Designing a minibinder against an NFACT RNA-binding domain-containing protein

The surface this binder covered combined a hydrophobic strand, a neighbouring helix with both nonpolar and charged side chains, and the two ends of the target chain. The target was an NFACT RNA-binding domain-containing protein from Bacilli, possibly just one domain of it, and the binder was a helical design of 90 residues. All structures and binding changes described here were computed, and only experiments could confirm them.

Target sequence: MASDGKTIILVGRNNLQNDELTFKIAKKDELWFHAKDIPGSHVVITGNLNPSDEVKTDAAELAAYYSKARFSNLVQVDMIEAKKLNKPTGGKPGFVTYTGQKTLRVTPEEEKIKAMKLTD

Starting binder: SPEEAENKALLELANELVQEFAFALKPVKEAGEEEKKELRKKVETVYATSIAKLQAIKSIFEKKGAKDKAEDIKKKILTVKFLMDLFEAQ

Co-folded model of the target and the binder:
């Protein structure tokens, strides 16, 4: 649940969930987030095609928190519409390619992340 | 048109069903172990009801030939299942 108390942000916790989230659940115009160039979860803002900057920041912080850069400051997080993602034929589960993304810089705050989580 | 108004109402109901399920998860996170037992039963009930109602809405759109809207409902069903899978794994 995002900081607006109503927007649902989905976070994949393994490569199979990342694939399901990205290619089966995400609507083509919904925003997708991933920490730039490092292993990490796929994150999708669902049910809100015009999320506020606060909600976008929430999603980016989740992507940074569930990445190899969890404890880093100013983690680069790519944001892009799901329709612009490609799954290469024969690629590993969870692997995508894309161009045309916008990059956000965020520092994940553990207490904010804990407050947003609907599950442990 | 009356049909467009009905479609809008059904899509809004579908969004509310997803929200209702998502909100049912919050109290379990904050509860003690004894309370979690009863709250998990409530989550299971809301899950079953939400899925059944969403499937009914999807069928309505399929009968109307509104394939794009039926696909939207399918994605909402997948969202609820995705959240339930995460909830059960904890």
């Amino acid at each position: 649940m995002a900081s607006d108390g109503k927007t649902i942000i989905l976070v994949g916790r393994n490569n199979l969930q990342n694939d399901e989230l990205t290619f089966k659940i995400a609507k083509k115009d919904e925003l997708w987030f991933h920490a730039k160039d490092i292993p990490g979860s796929h994150v999708v803002i669902t049910g809100n095609l015009n999320p506020s900057d606060e909600v976008k920041t929430d999603a980016a912080e989740l992507a940074a928190y569930y990445s190899k850069a969890r404890f880093s400051n100013l983690v680069q997080v790519d944001m892009i519409e799901a329709k612009k993602l490609n799954k290469p034929t024969g690629g590993k589960p969870g692997f995508v390619t894309y161009t045309g993304q916008k990059t956000l810089r965020v520092t994940p705050e553990e207490e904010k992340i804990k407050a947003m989580k609907l599950t442990d | 048109s009356p049909e467009e108004a009905e479609n809008k109402a059904l899509l809004e109901l579908a969004n509310e069903l997803v929200q209702e399920f998502a909100f049912a998860l919050k109290p379990v996170k904050e509860a003690g172990e004894e309370e979690k037992k009863e709250l998990r039963k409530k989550v299971e009930t809301v899950y079953a009801t939400s899925i059944a109602k969403l499937q009914a809405i999807k069928s309505i759109f399929e009968k109307k030939g509104a394939k794009d809207k039926a696909e939207d409902i399918k994605k909402k069903i997948l969202t609820v299942k995705f959240l339930m899978d995460l909830f059960e794994a904890q």

On binder helix 1, Q19 hydrogen-bonded to the backbone of target K6, and K29 to that of K114 and K117, while A22, F23 and L25 rested against target I8, M1 and L118, respectively. On helix 3, L78, T79, F82 and L83 covered the patch around target L10 and I25. Binder D72 formed a salt bridge with target K27, K75 bonded to the backbone of target K24 and A26, and the terminal Q90 met target D120. Each step was made on the best design so far, the incumbent, and compared with it.

Step 1 was F82M, and computed binding went down. The binder's phenylalanine had lain against target L10, V11, Q17 and I25. Methionine kept Q17 and I25 and reached L21, but lost the strand residues L10 and V11. A broad ring probably spanned strand and helix better than a thin, flexible chain.

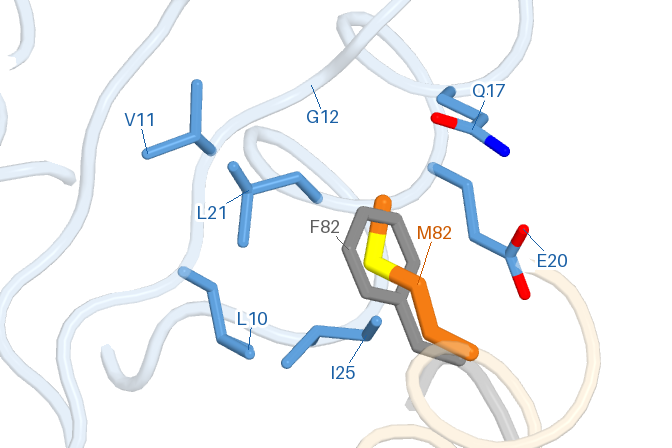
F82M near target L10, V11, Q17, L21 and I25, with the old side chain gray, the new one orange and target residues blue. The close-ups each come from a single predicted structure, whose polar contacts are dashed; the text follows the consensus of the predictions, so the two can differ.

Step 2, L25F+K29E+L78F, was expected to give a much weaker binder. The leucines had touched target L118 and the K24 and I25 pair, and K29 had donated hydrogen bonds to the target backbone, which glutamate cannot do. The larger rings may also have crowded the interface. The variant could not be placed reliably, so neither its contacts nor the responsible substitution could be identified.

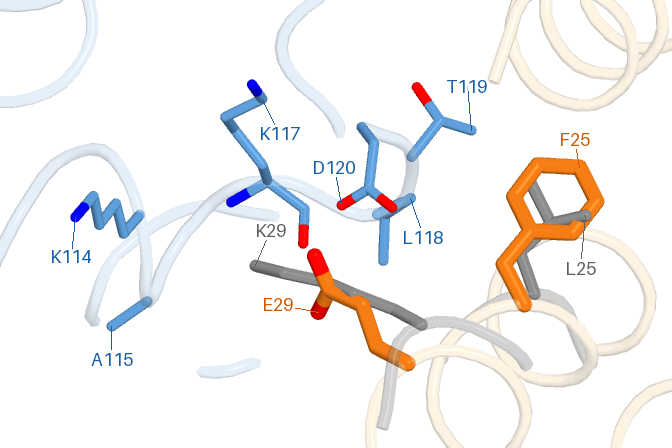
K29E and L25F, overlaid on the earlier design's pose, near target K114, K117 and L118.

In step 3, K29N+L78Y, computed binding fell. Asparagine is shorter than the lysine that had reached target K114 and K117, and tyrosine is bulkier than the leucine beside target K24 and I25. Either could have mattered, but the modelled arrangement was too uncertain to tell.

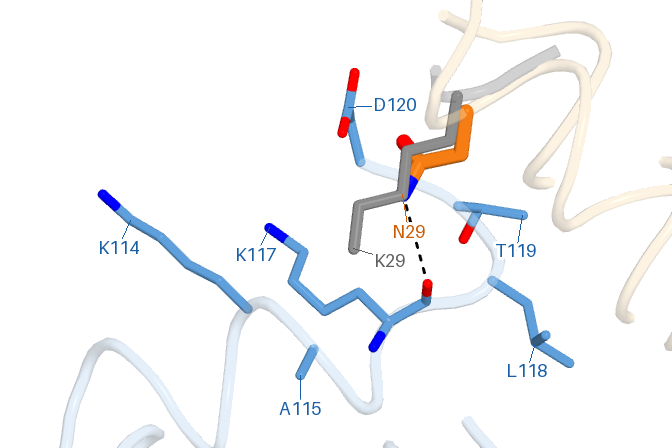
K29N beside target K114, K117, L118 and T119.

Step 4 combined F23L+F82S, and computed binding dropped sharply. This removed the ring against target M1 and the ring between target L10 and I25. No dependable placement emerged, though small, polar serine seemed a poor cover for that largely hydrophobic patch.

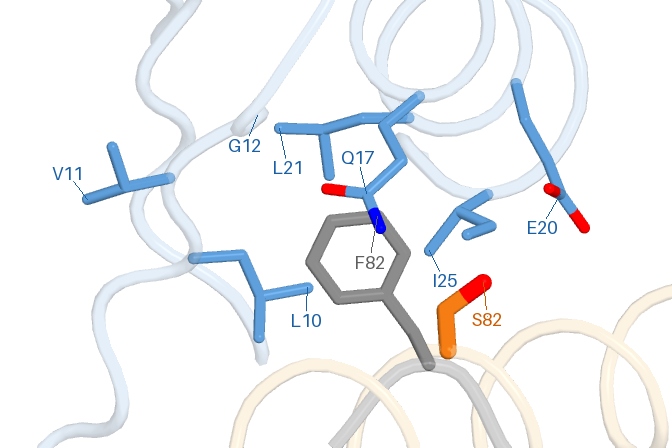
F82S with target L10, V11, Q17, L21 and I25.

Step 5 tried F82N alone, which was expected to make a far weaker binder. The new contacts were uncertain, but this position was evidently enough to cause a large predicted loss. A short amide offers little nonpolar surface to target L10, V11 and I25, and is costly to bury without hydrogen-bond partners.

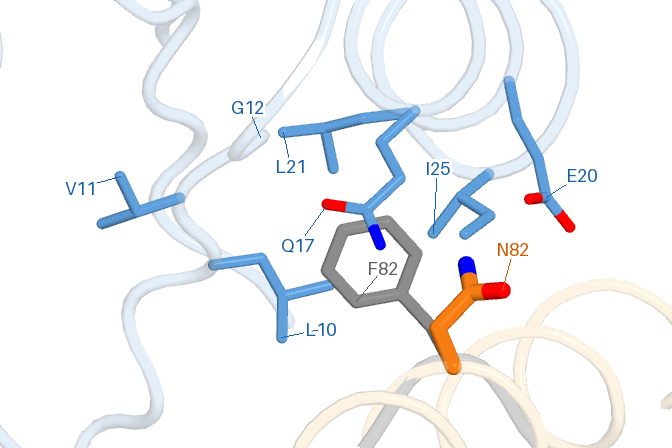
F82N, overlaid on the earlier design's pose, among target L10, V11, Q17 and I25.

With A22W+D72R+K75I in step 6, computed binding went down steeply. There was no trustworthy model of the complex, but the old contacts suggested risks for each substitution. Tryptophan needed much more room than alanine beside target I8, arginine put a positive charge where aspartate had paired with target K27, and isoleucine could not replace the lysine's hydrogen bonds to the target backbone.

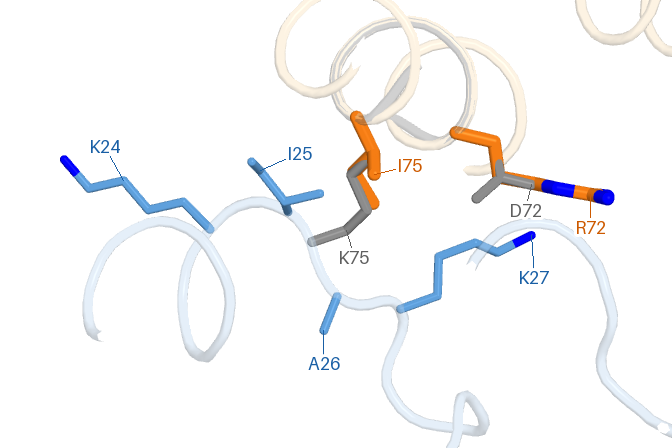
K75I and D72R, overlaid on the earlier design's pose, beside target K24, I25, A26 and K27.

Step 7, F82Q, also lowered computed binding greatly. Glutamine is about as long as methionine, yet it fared like asparagine and left the binder's position unresolved. That pointed to polarity, on top of the missing ring, as the likely problem against target L10 and I25.

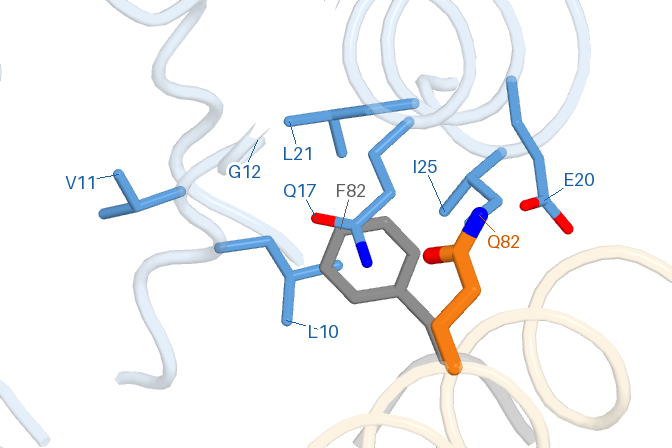
F82Q, overlaid on the earlier design's pose, near target L10, V11, Q17 and I25.

Step 8 was K29V+L86Q, and computed binding went up greatly. Valine gave up the lysine's backbone hydrogen bonds and settled against target L118 and T119, while binder K26 gained a bond to the backbone of target A115. L86 had only grazed the target, whereas Q86 hydrogen-bonded to target Q17 and the backbone of V11. Each side chain plausibly suited its surroundings better, although their contributions were not separated. This variant became the incumbent.

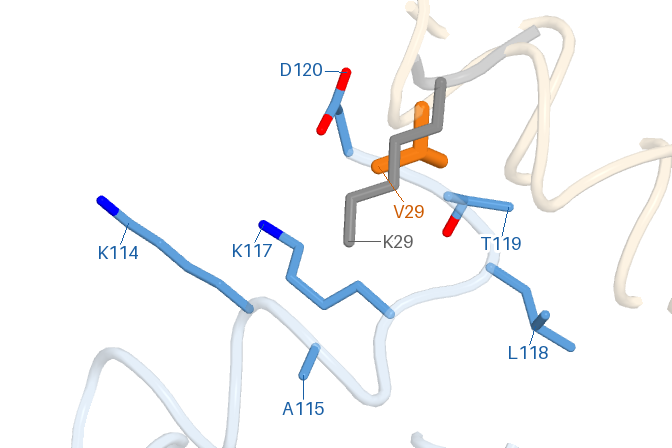
K29V beside target K114, A115, K117, L118 and T119.

Step 9 added N15L+D85R+Q90S and was expected to yield a stronger binder. D85 had lacked a steady partner, but R85 formed a salt bridge with target E20, an appealing though unisolated explanation. L15 only brushed target G47, and S90 stayed against target D120 while losing the glutamine's hydrogen bond and its contact with T119. Binder K76 also came close to the similarly charged target K27. All three substitutions were carried forward.

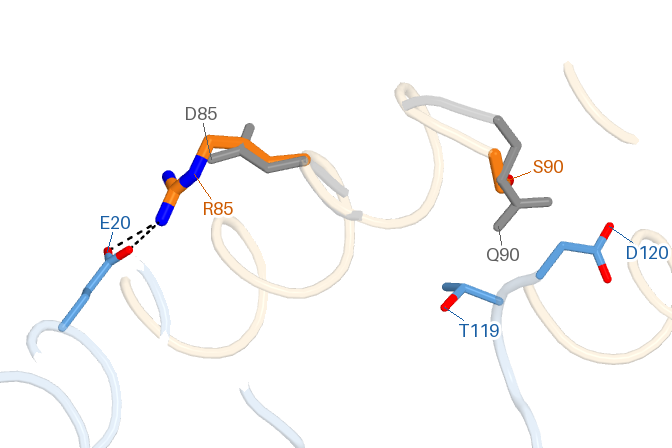
Q90S and D85R with target E20, T119 and D120.

Step 10, F23L+L83V, sent computed binding down. L23 still touched target M1, but the shorter V83 scarcely reached target L10. Binder V29 also lost target T119, and a salt bridge from binder K36 to target D120 disappeared. Looser packing on the strand may have contributed, though F23L could not be excluded.

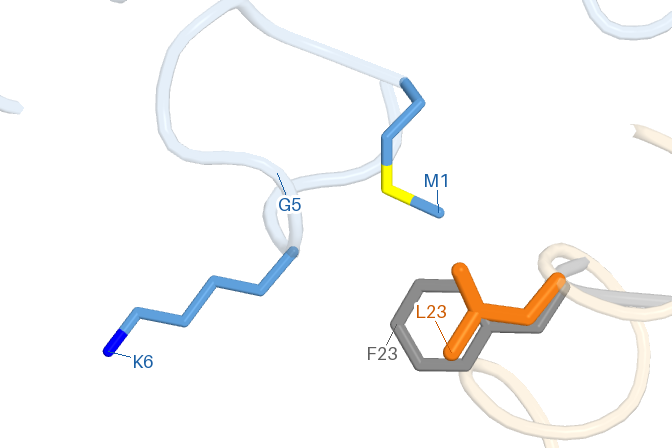
F23L near target M1, G5 and K6.

Step 11 made L83K, and the result was expected to be a weaker binder. Lysine still lay against target L10, but elsewhere binder K26, V29 and K36 lost their contacts with target A115, L118 and D120, respectively. Accommodating a charge beside the hydrophobic strand may have shifted the binder away from the target's C-terminal stretch.

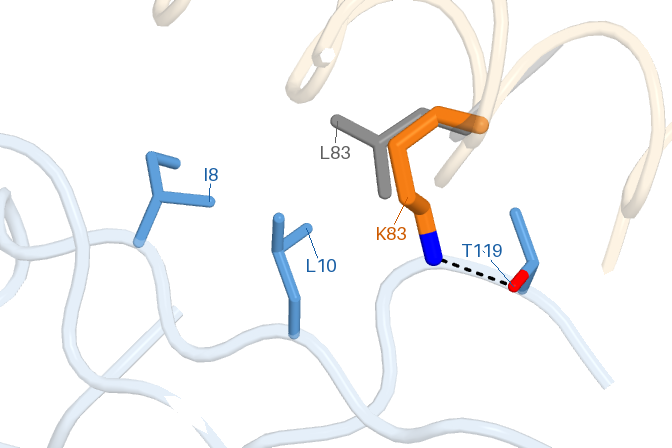
L83K beside target I8, L10 and T119.

After Q19E+Q86E in step 12, computed binding declined. Binder position 19 only skimmed target K6 and I8, before and after. E86 kept the hydrogen bond to target Q17 but lost the one to the V11 backbone, and binder F82 lost a contact with target L21. Glutamine can both donate and accept hydrogen bonds, so glutamate's lack of a donor was a plausible cause.

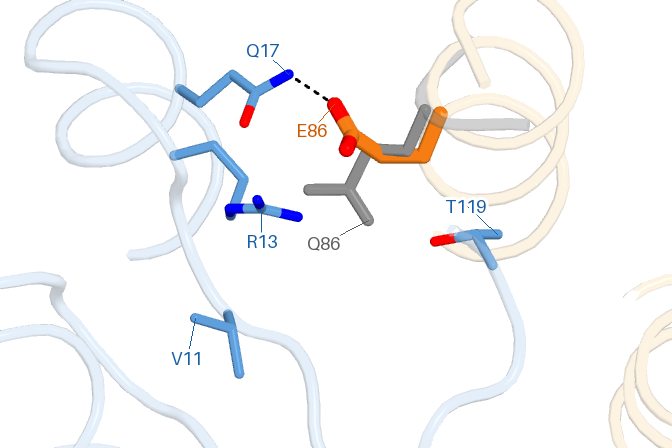
Q86E with target V11, R13, Q17 and T119.

Step 13, A56G, left computed binding essentially unchanged. This position lay on binder helix 2, where neither residue made lasting contact with the target. The incumbent was kept.

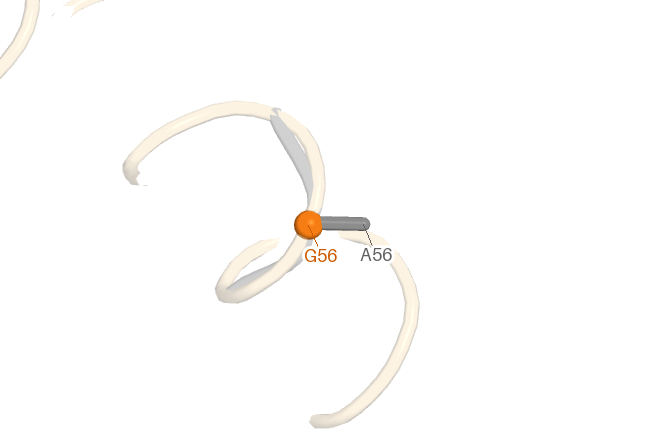
A56G, with no target residue near enough to be drawn.

Step 14 was F87W, and computed binding went down. The helix 3 phenylalanine had hardly reached target T119. Tryptophan made fuller contact there, but binder V29 lost T119, K26 lost target A115 and K36 lost target D120. The larger ring seemed to gain its contact at the expense of others.

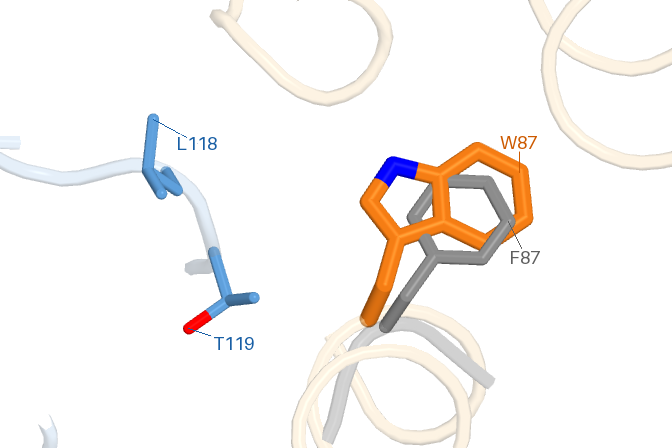
F87W beside target L118 and T119.

With T45E in step 15, computed binding stayed about level, and the incumbent remained. Neither residue at this helix 2 position engaged the target steadily. The bridge from binder K36 to target D120 vanished here too, suggesting that its loss explained little in earlier steps.

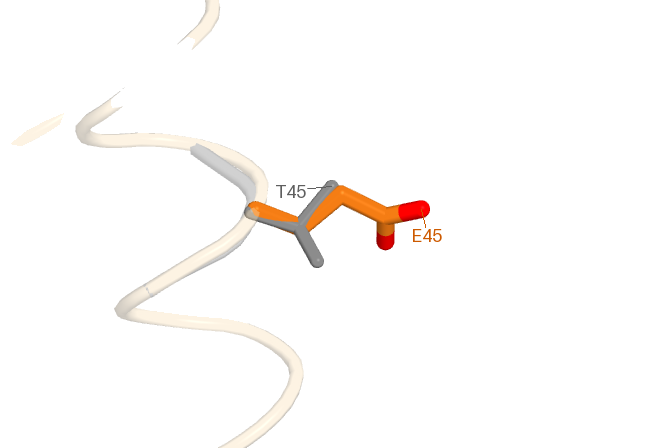
T45E, with no target residue within drawing distance.

Step 16, F87H, was expected to produce a stronger binder. Histidine touched target T119 as lightly as phenylalanine had, so direct contacts did not explain the gain. Binder K76 no longer sat close to target K27, which may have eased repulsion. The substitution was kept.

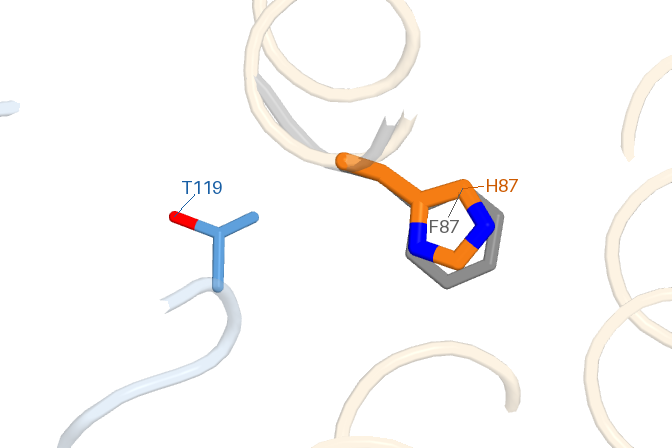
F87H beside target T119.

The best design overall carried N15L+K29V+D85R+L86Q+F87H+Q90S. It was expected to be a much stronger binder than the start, and its interface was predicted with confidence.

Final binder: SPEEAENKALLELALELVQEFAFALKPVVEAGEEEKKELRKKVETVYATSIAKLQAIKSIFEKKGAKDKAEDIKKKILTVKFLMRQHEAS

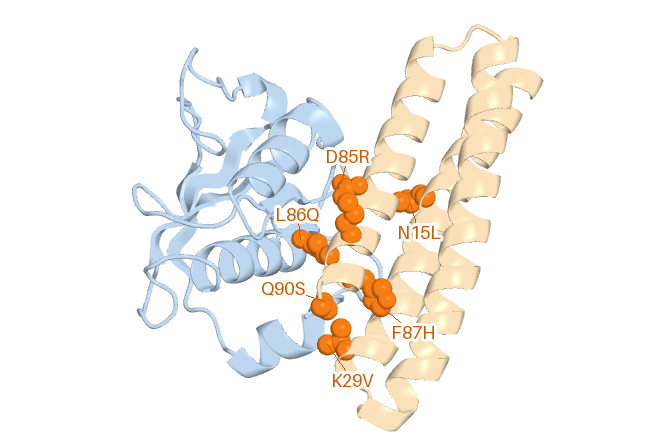
The whole final complex, with the target pale blue, the binder pale orange and side chains that differ from the start as orange spheres.

For this target, the predictions favored a hydrophobic centre on binder helix 3, with phenylalanine at 82 spanning target L10, V11, L21 and I25, flanked by L78, T79 and L83. Around it they favored matched polar groups: glutamine at 86 for target Q17 and the V11 backbone, arginine at 85 for target E20, and the retained D72 and K75 near target K27. On helix 1, the preferred design kept a small A22 against target I8 and F23 against M1, while L25, K26 and a compact, nonpolar V29 held the stretch around target L118. Among the interface positions, only 82, 83 and 87 were changed singly, so the other preferences were less certain. Histidine did best of the residues tried at 87. The predictions argued against polar residues or methionine at 82, lysine at 83 and tryptophan at 87, and more tentatively against glutamate at 86 and aromatic rings at 78.